Student: The target is a bacterial glutathione S-transferase: MLLRIASRDEWARDREAGAIPLDPDGFVHCSDPGTVHLPANRVFPGRHDLVLLVIDPEGLPVLWEPGDGDETGPWFPHVYGPVPADAVVAVQEFTPDTDGVFRPPPVL

The starting nanobody, numbered sequentially along its chain, is: QLQLVESGGGLVQAGGSLRLSCTASGSTSVMGWFRQGPGKEREFVAVILVSSSNTYYVDSVKGRFTISRDNAKNTLYLQMNSLKSEDTAVYYCAAHATAPERRTYWGKGTRVTVSS

The two are predicted to dock like this:
Amino acid sequence: MLLRIASRDEWARDREAGAIPLDPDGFVHCSDPGTVHLPANRVFPGRHDLVLLVIDPEGLPVLWEPGDGDETGPWFPHVYGPVPADAVVAVQEFTPDTDGVFRPPPVL
Amino acid sequence: QLQLVESGGGLVQAGGSLRLSCTASGSTSVMGWFRQGPGKEREFVAVILVSSSNTYYVDSVKGRFTISRDNAKNTLYLQMNSLKSEDTAVYYCAAHATAPERRTYWGKGTRVTVSS
């Protein structure tokens, strides 16, 4: 199971288009449930318009690569192709706690 | 542990062609090619899904490079045509094993030099 952080507006556009497109750096950035809060806090601090797209990785070109090149740290799934909208099997709200910090989401 | 061995690199004139090979020691689910040019970060080139044979390419190589796989030989190929000086790089094979390990394995690379 992969998680993609998106705004509600971004997901609405991608769903209508039929797929999540590659990010500018050449793949779709995803996370697992244990690590998704890391990019949320770094890239989207304080955002309240975010959702988690729950993606079935079956048949997707996923390669797991270390964050920041550190093989001892967390590894992240990179999808080297567009993600079909029908691979998104659930959408969940993702908001920071009252201290403004995103934490790992509850059970998925 | 999955081992990947690349071959086929060399010196070629612009406009020429090369075919790279990568043999895997075990079952793979995703295989691909990356490259690192002089003074640059490693970049994605092409990937193939083993079960479906679906392929994806970086835009700069579309129409010139073809990724393919010989399932019987457990070997990945990259056919590189209409080569440009910008294609000069060390080319790396990458693969994800079929086992549920969350790890990408890398070869040691094969050097491609495109001379003008």

Tutor: Every structure and outcome here reflects a computed picture of the interface, and none is a laboratory measurement.

Student: The first mutant changes binder Thr104 to Asp. The threonine hydrogen-bonds to the backbone of target Trp64. What happens?

Tutor: The replacement is predicted to diminish binding greatly, so the starting design remains our reference, the best so far. No reliable pose emerges. Possibly a charged carboxylate is a poor substitute for a hydroxyl beside that target strand.

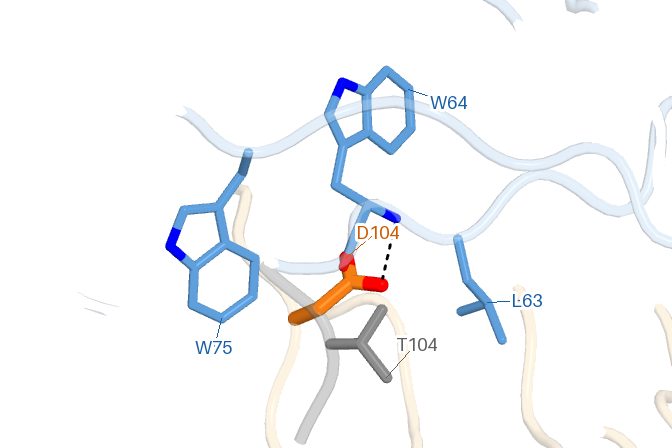
Binder Thr104 to Asp near target Leu63, Trp64 and Trp75, with the old side chain gray, the new one orange and target residues blue. Dashes in these pictures mark polar contacts in a single prediction; the text follows the consensus of the predictions, so the two can differ.

Student: What about binder His96 to Leu? The histidine rests against target Trp64.

Tutor: That is predicted to be tolerated, with no real change, and the reference stays. Leucine meets the same tryptophan, suggesting that this contact does not need histidine's polar ring.

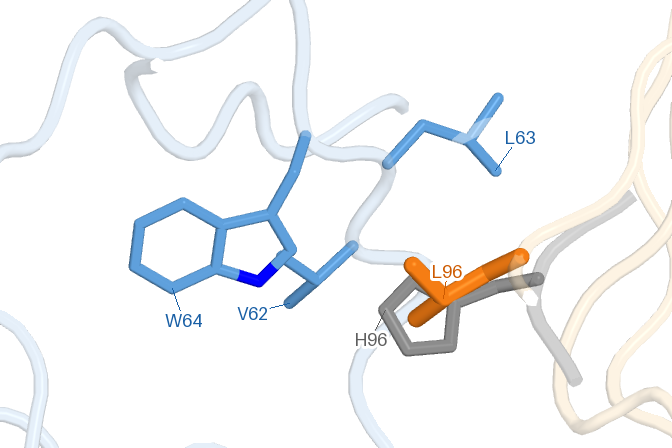
Binder His96 to Leu, beside target Val62, Leu63 and Trp64.

Student: Suppose binder Arg102 to Ser accompanies Thr104 to Asp. Both original residues contact target Trp64, and the arginine forms a salt bridge with target Asp32.

Tutor: This mutant is expected to be a much weaker binder, and its placement is uncertain. Asp104 alone has a similar effect, so the serine's share is unknown.

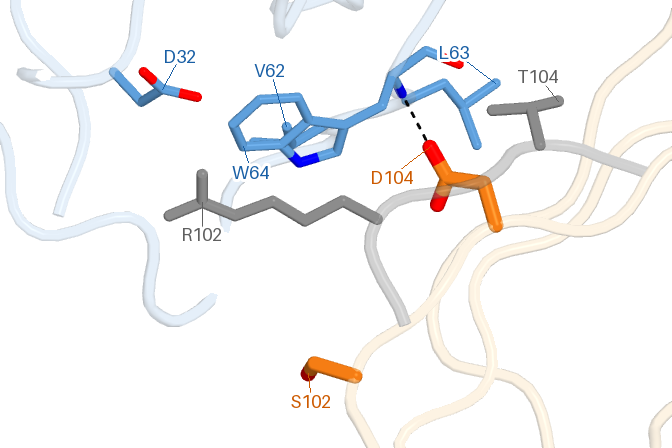
Binder Arg102 to Ser and Thr104 to Asp, with target Asp32, Leu63 and Trp64.

Student: And binder Arg102 to His alone, at that contact with target Asp32 and Trp64?

Tutor: The modelled interaction gets weaker. Histidine still lies against the tryptophan, but the salt bridge disappears, probably because it is shorter than arginine and mostly uncharged.

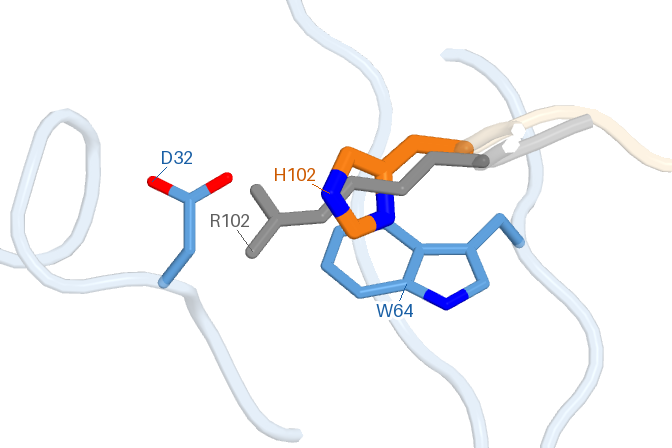
Binder Arg102 to His, with target Asp32 and Trp64.

Student: Next come binder Val30 to Asp and Arg102 to Ser. The valine touches target Pro61 and Leu63, while the arginine pairs with target Asp32.

Tutor: Together they are predicted to be very damaging. The nanobody sits differently, with its Asp30 against target Trp75 and its Ser102 hydrogen-bonded to the backbone of target Thr72. Putting charge into a hydrophobic contact and removing a salt bridge could both disfavor the original pose.

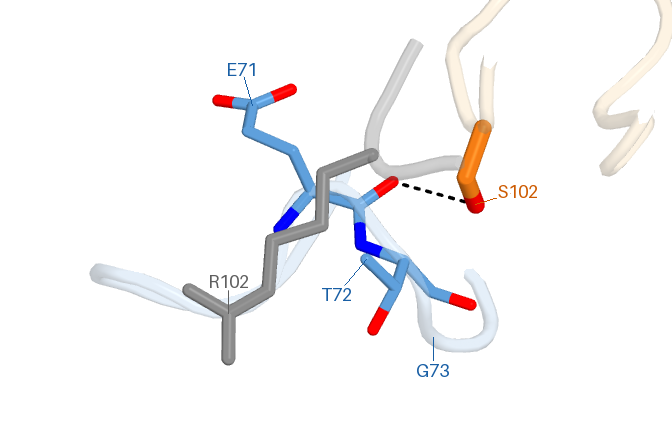
Binder Arg102 to Ser near target Glu71, Thr72 and Gly73, with the old binder laid onto the new pose.

Student: Binder Arg103 lies against target Trp75. How does Arg103 to Tyr fare?

Tutor: It is predicted to diminish binding. Tyrosine still reaches the tryptophan, so the contacts alone do not explain the loss. One possibility is that the indole ring favors a positively charged neighbor.

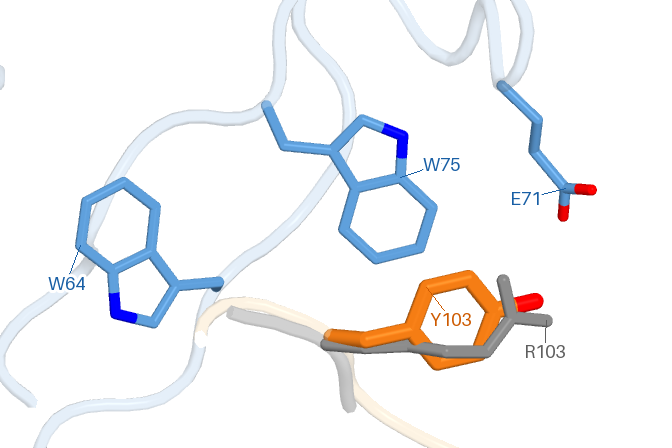
Binder Arg103 to Tyr, among target Trp64, Glu71 and Trp75.

Student: What of binder Ala95 to Ser with Arg102 to Tyr? The alanine just grazes target Leu63, and the arginine engages target Asp32 and Trp64.

Tutor: A far weaker binder is expected, with no dependable pose. Tyrosine cannot supply the salt bridge, which is a plausible cause, although the serine may contribute.

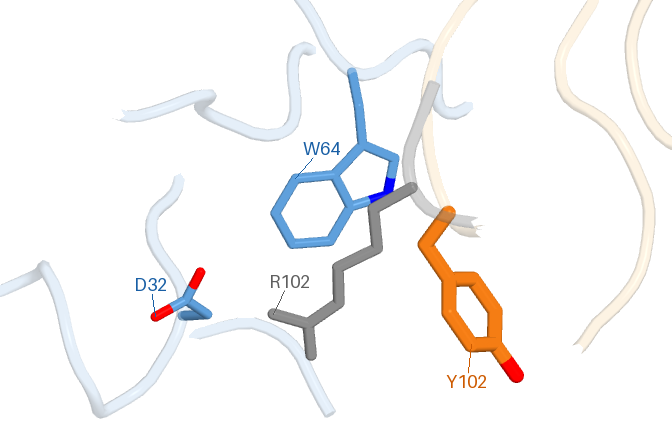
Binder Arg102 to Tyr, beside target Asp32 and Trp64.

Student: Binder Leu49 contacts target Leu60 and Pro61. What does Leu49 to Thr do?

Tutor: It is predicted to boost binding, and this mutant becomes the reference. Threonine keeps both contacts. Binder Asn54 gains a hydrogen bond to the backbone of target Gly59, and binder Tyr56 trades target Pro61 for Leu22. The smaller side chain may let its neighbors settle differently against these target loops.

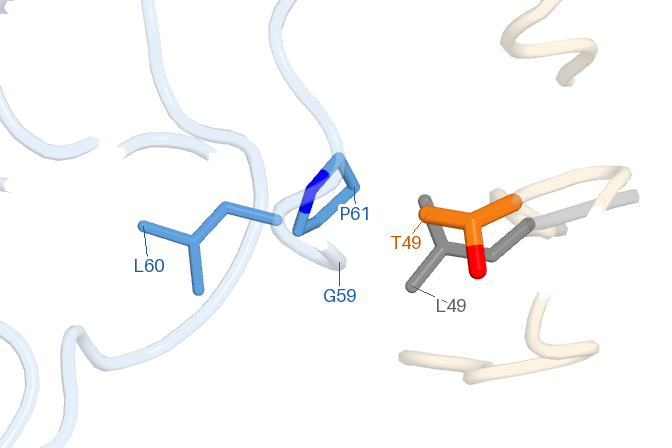
Binder Leu49 to Thr, with target Gly59, Leu60 and Pro61.

Student: Now take binder Tyr56 to Met with Arg102 to Met. The tyrosine sits against target Leu22, Tyr80, Gly81 and Pro82, and the arginine against target Asp32 and Trp64.

Tutor: The modelled interaction gets much weaker. Binder Met56 keeps only target Leu22 and Tyr80, while binder Met102 loses the salt bridge and merely brushes target Trp64. Binder Asn54 and Thr104 also lose hydrogen bonding, despite some new packing nearby. The missing ring and the missing charge may both matter.

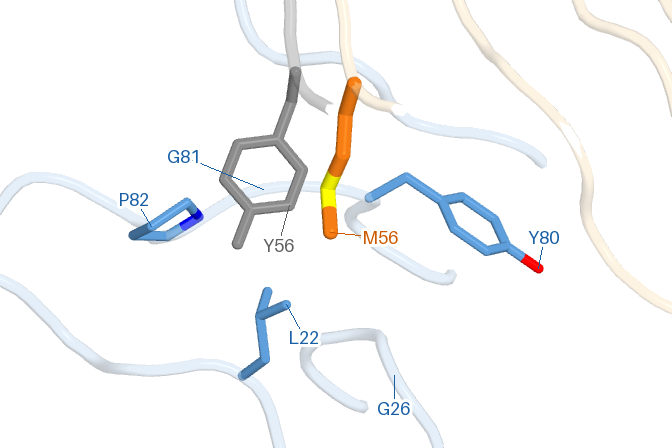
Binder Tyr56 to Met, with target Leu22, Tyr80, Gly81 and Pro82.

Student: How about binder His96 to Ala with Glu101 to Pro? The histidine touches target Trp64, and the glutamate has no lasting target contact.

Tutor: The pair is predicted to be advantageous, and both enter the reference. Binder Ala96 only skims target Val62 and Leu63, and binder Pro101 finds no steady partner, so direct contacts do not explain the gain. Alanine might relieve crowding, or proline might stiffen the binder's loop.

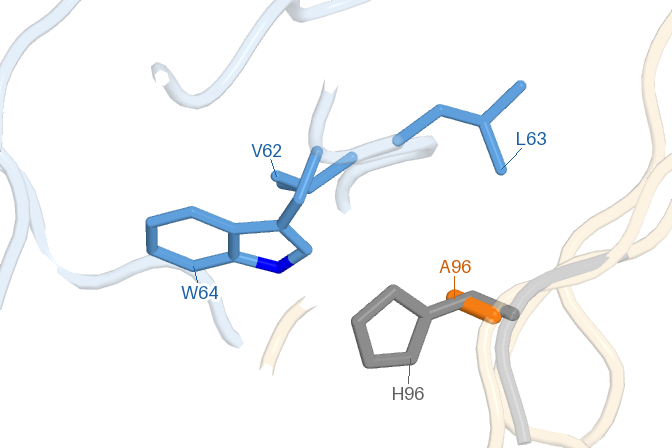
Binder His96 to Ala, near target Val62, Leu63 and Trp64.

Student: Then binder Val30 to Phe with Ala96 to Val? The valine at 30 rests on target Pro61 and Leu63, and the alanine lightly meets target Val62 and Leu63.

Tutor: These replacements are predicted to diminish binding sharply, leaving no trustworthy pose. Both add bulk near target Leu63, so crowding is a reasonable guess, though neither can be singled out.

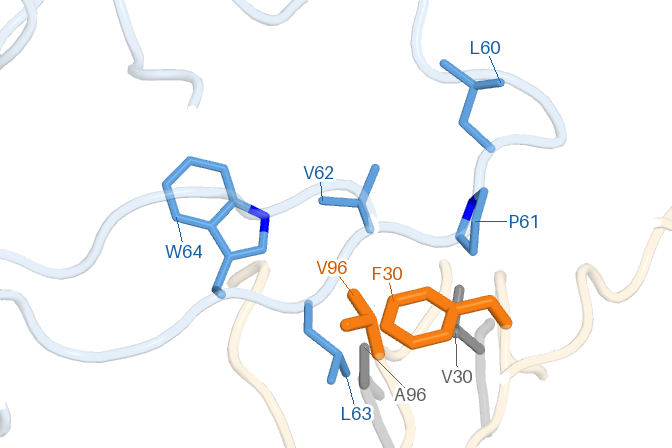
Binder Val30 to Phe and Ala96 to Val, along target Leu60 through Trp64.

Student: Binder Ala99 has no consistent contact with the target. What follows from Ala99 to Ser?

Tutor: The modelled interaction is essentially unchanged, and the reference keeps alanine. Serine finds no regular partner either, which probably explains the indifference.

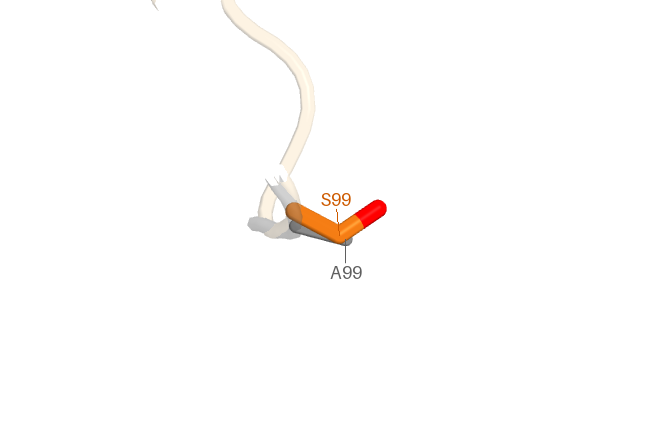
Binder Ala99 to Ser, with no target residue close enough to draw.

Student: Consider binder Tyr56 to Phe with Pro100 to Asn. The tyrosine covers target Leu22, Tyr80, Gly81 and Pro82, while the proline has no stable contact.

Tutor: This mutant is expected to be a stronger binder and takes over as the reference. Phenylalanine covers the same patch, suggesting that the hydroxyl is dispensable. Binder Asn100 makes no lasting contact, and binder Thr104 loses its backbone-to-backbone hydrogen bond with target Trp64. These contacts neither explain the gain nor show which replacement supplies it.

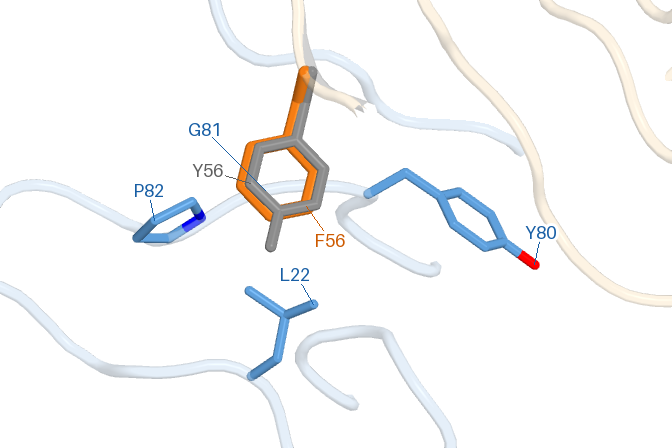
Binder Tyr56 to Phe, beside target Leu22, Tyr80, Gly81 and Pro82.

Student: Binder Thr104 still has its other hydrogen bond to the backbone of target Trp64. What about Thr104 to His?

Tutor: It is predicted to be severely damaging. Histidine leans on target Leu63 and Glu65, but the hydrogen bond is gone. Together with the aspartate result, this suggests that the strand favors a small, neutral partner bearing a hydroxyl.

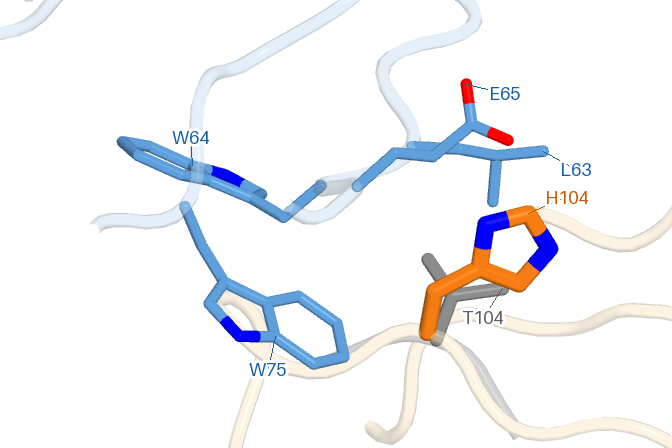
Binder Thr104 to His, with target Leu63, Trp64, Glu65 and Trp75.

Student: And binder Val47 to Tyr with Ala96 to Tyr? The valine contacts target Pro61 and Tyr80, and the alanine just reaches target Val62 and Leu63.

Tutor: A much weaker binder is expected, and it cannot be placed with confidence. The large rings may not fit where small side chains sat, but their separate effects are unknown.

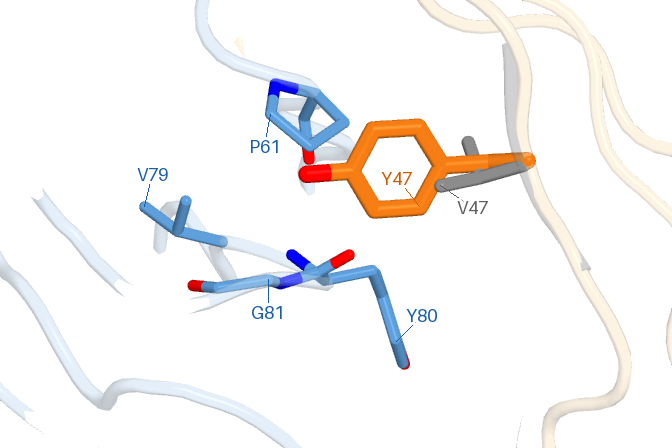
Binder Val47 to Tyr near target Pro61 and Tyr80, with the mutant laid onto the earlier design's pose.

Student: What does binder Arg102 to Lys do, given the arginine's contacts with target Asp32 and Trp64?

Tutor: Lysine is predicted to be tolerated, without a clear gain, so the reference retains arginine. Both the salt bridge and the tryptophan contact survive. Set beside histidine, this suggests that reach and positive charge are what count.

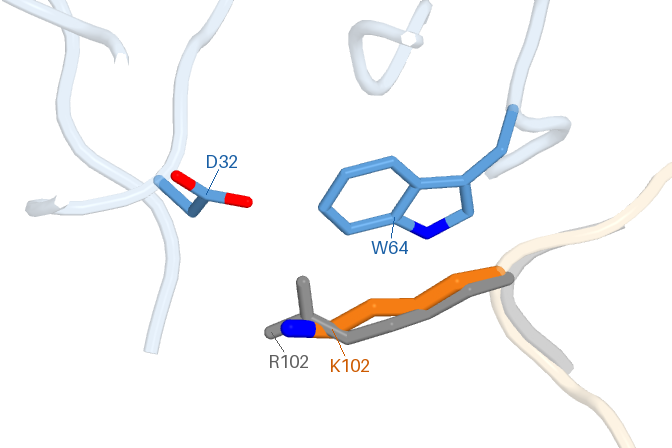
Binder Arg102 to Lys, with target Asp32 and Trp64.

Student: Binder Asn54 hydrogen-bonds to the backbone of target Gly59. How does Asn54 to Thr compare?

Tutor: Predicted binding stays about level, and the reference is unchanged. Threonine makes no persistent target contact, so that hydrogen bond probably contributes little.

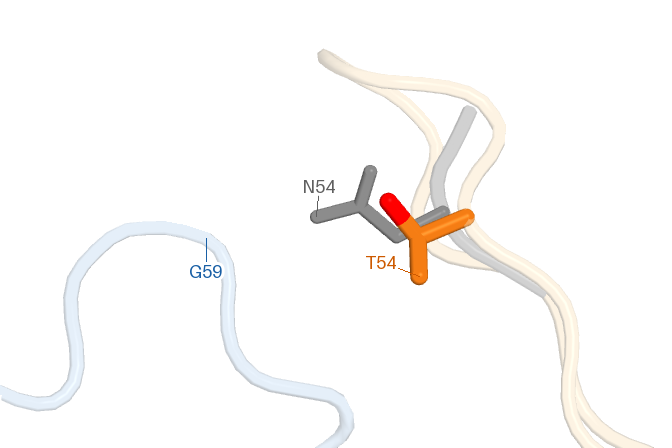
Binder Asn54 to Thr, near target Gly59.

Student: Which design ranks highest overall?

Tutor: The one carrying Leu49 to Thr, Tyr56 to Phe, His96 to Ala, Pro100 to Asn and Glu101 to Pro. Its interface is confidently modelled, and it is expected to be a far stronger binder than the start. Its sequence is: QLQLVESGGGLVQAGGSLRLSCTASGSTSVMGWFRQGPGKEREFVAVITVSSSNTFYVDSVKGRFTISRDNAKNTLYLQMNSLKSEDTAVYYCAAAATANPRRTYWGKGTRVTVSS

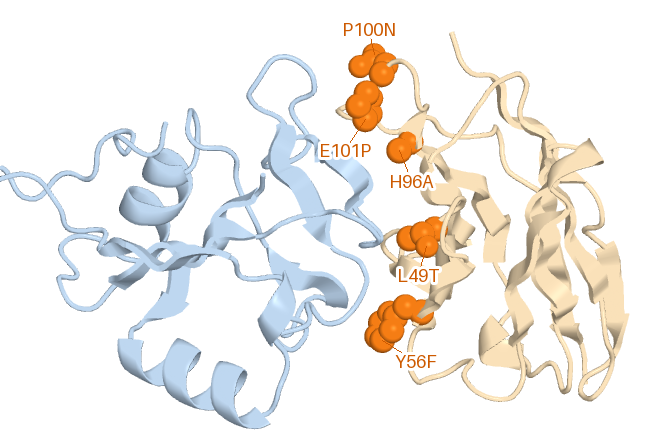
The whole final complex, with the target pale blue, the binder pale orange and side chains that differ from the start as orange spheres.

Student: So what does this target want from a binder?

Tutor: The predictions favor a long, positive side chain at binder position 102 for target Asp32 and Trp64, threonine at 104 for the backbone of target Trp64, and arginine over tyrosine at 103 against target Trp75.

They also favor hydrophobic cover for target Pro61, Leu63 and Tyr80, supplied by compact binder Val30 and Val47, with an aromatic ring at binder 56 extending to target Leu22 and Pro82. Binder Phe34 and Phe44 add packing, and binder Arg42 forms a salt bridge with target Glu65, though no mutant probes those three. Threonine is preferred to leucine at binder 49, and alanine suits 96, at least alongside Pro101.

The predictions argue against removing the positive charge at binder 102 or putting aspartate or histidine at 104. More tentatively, since these come only in paired replacements, they disfavor charge at 30 and extra bulk at 30, 47 and 96.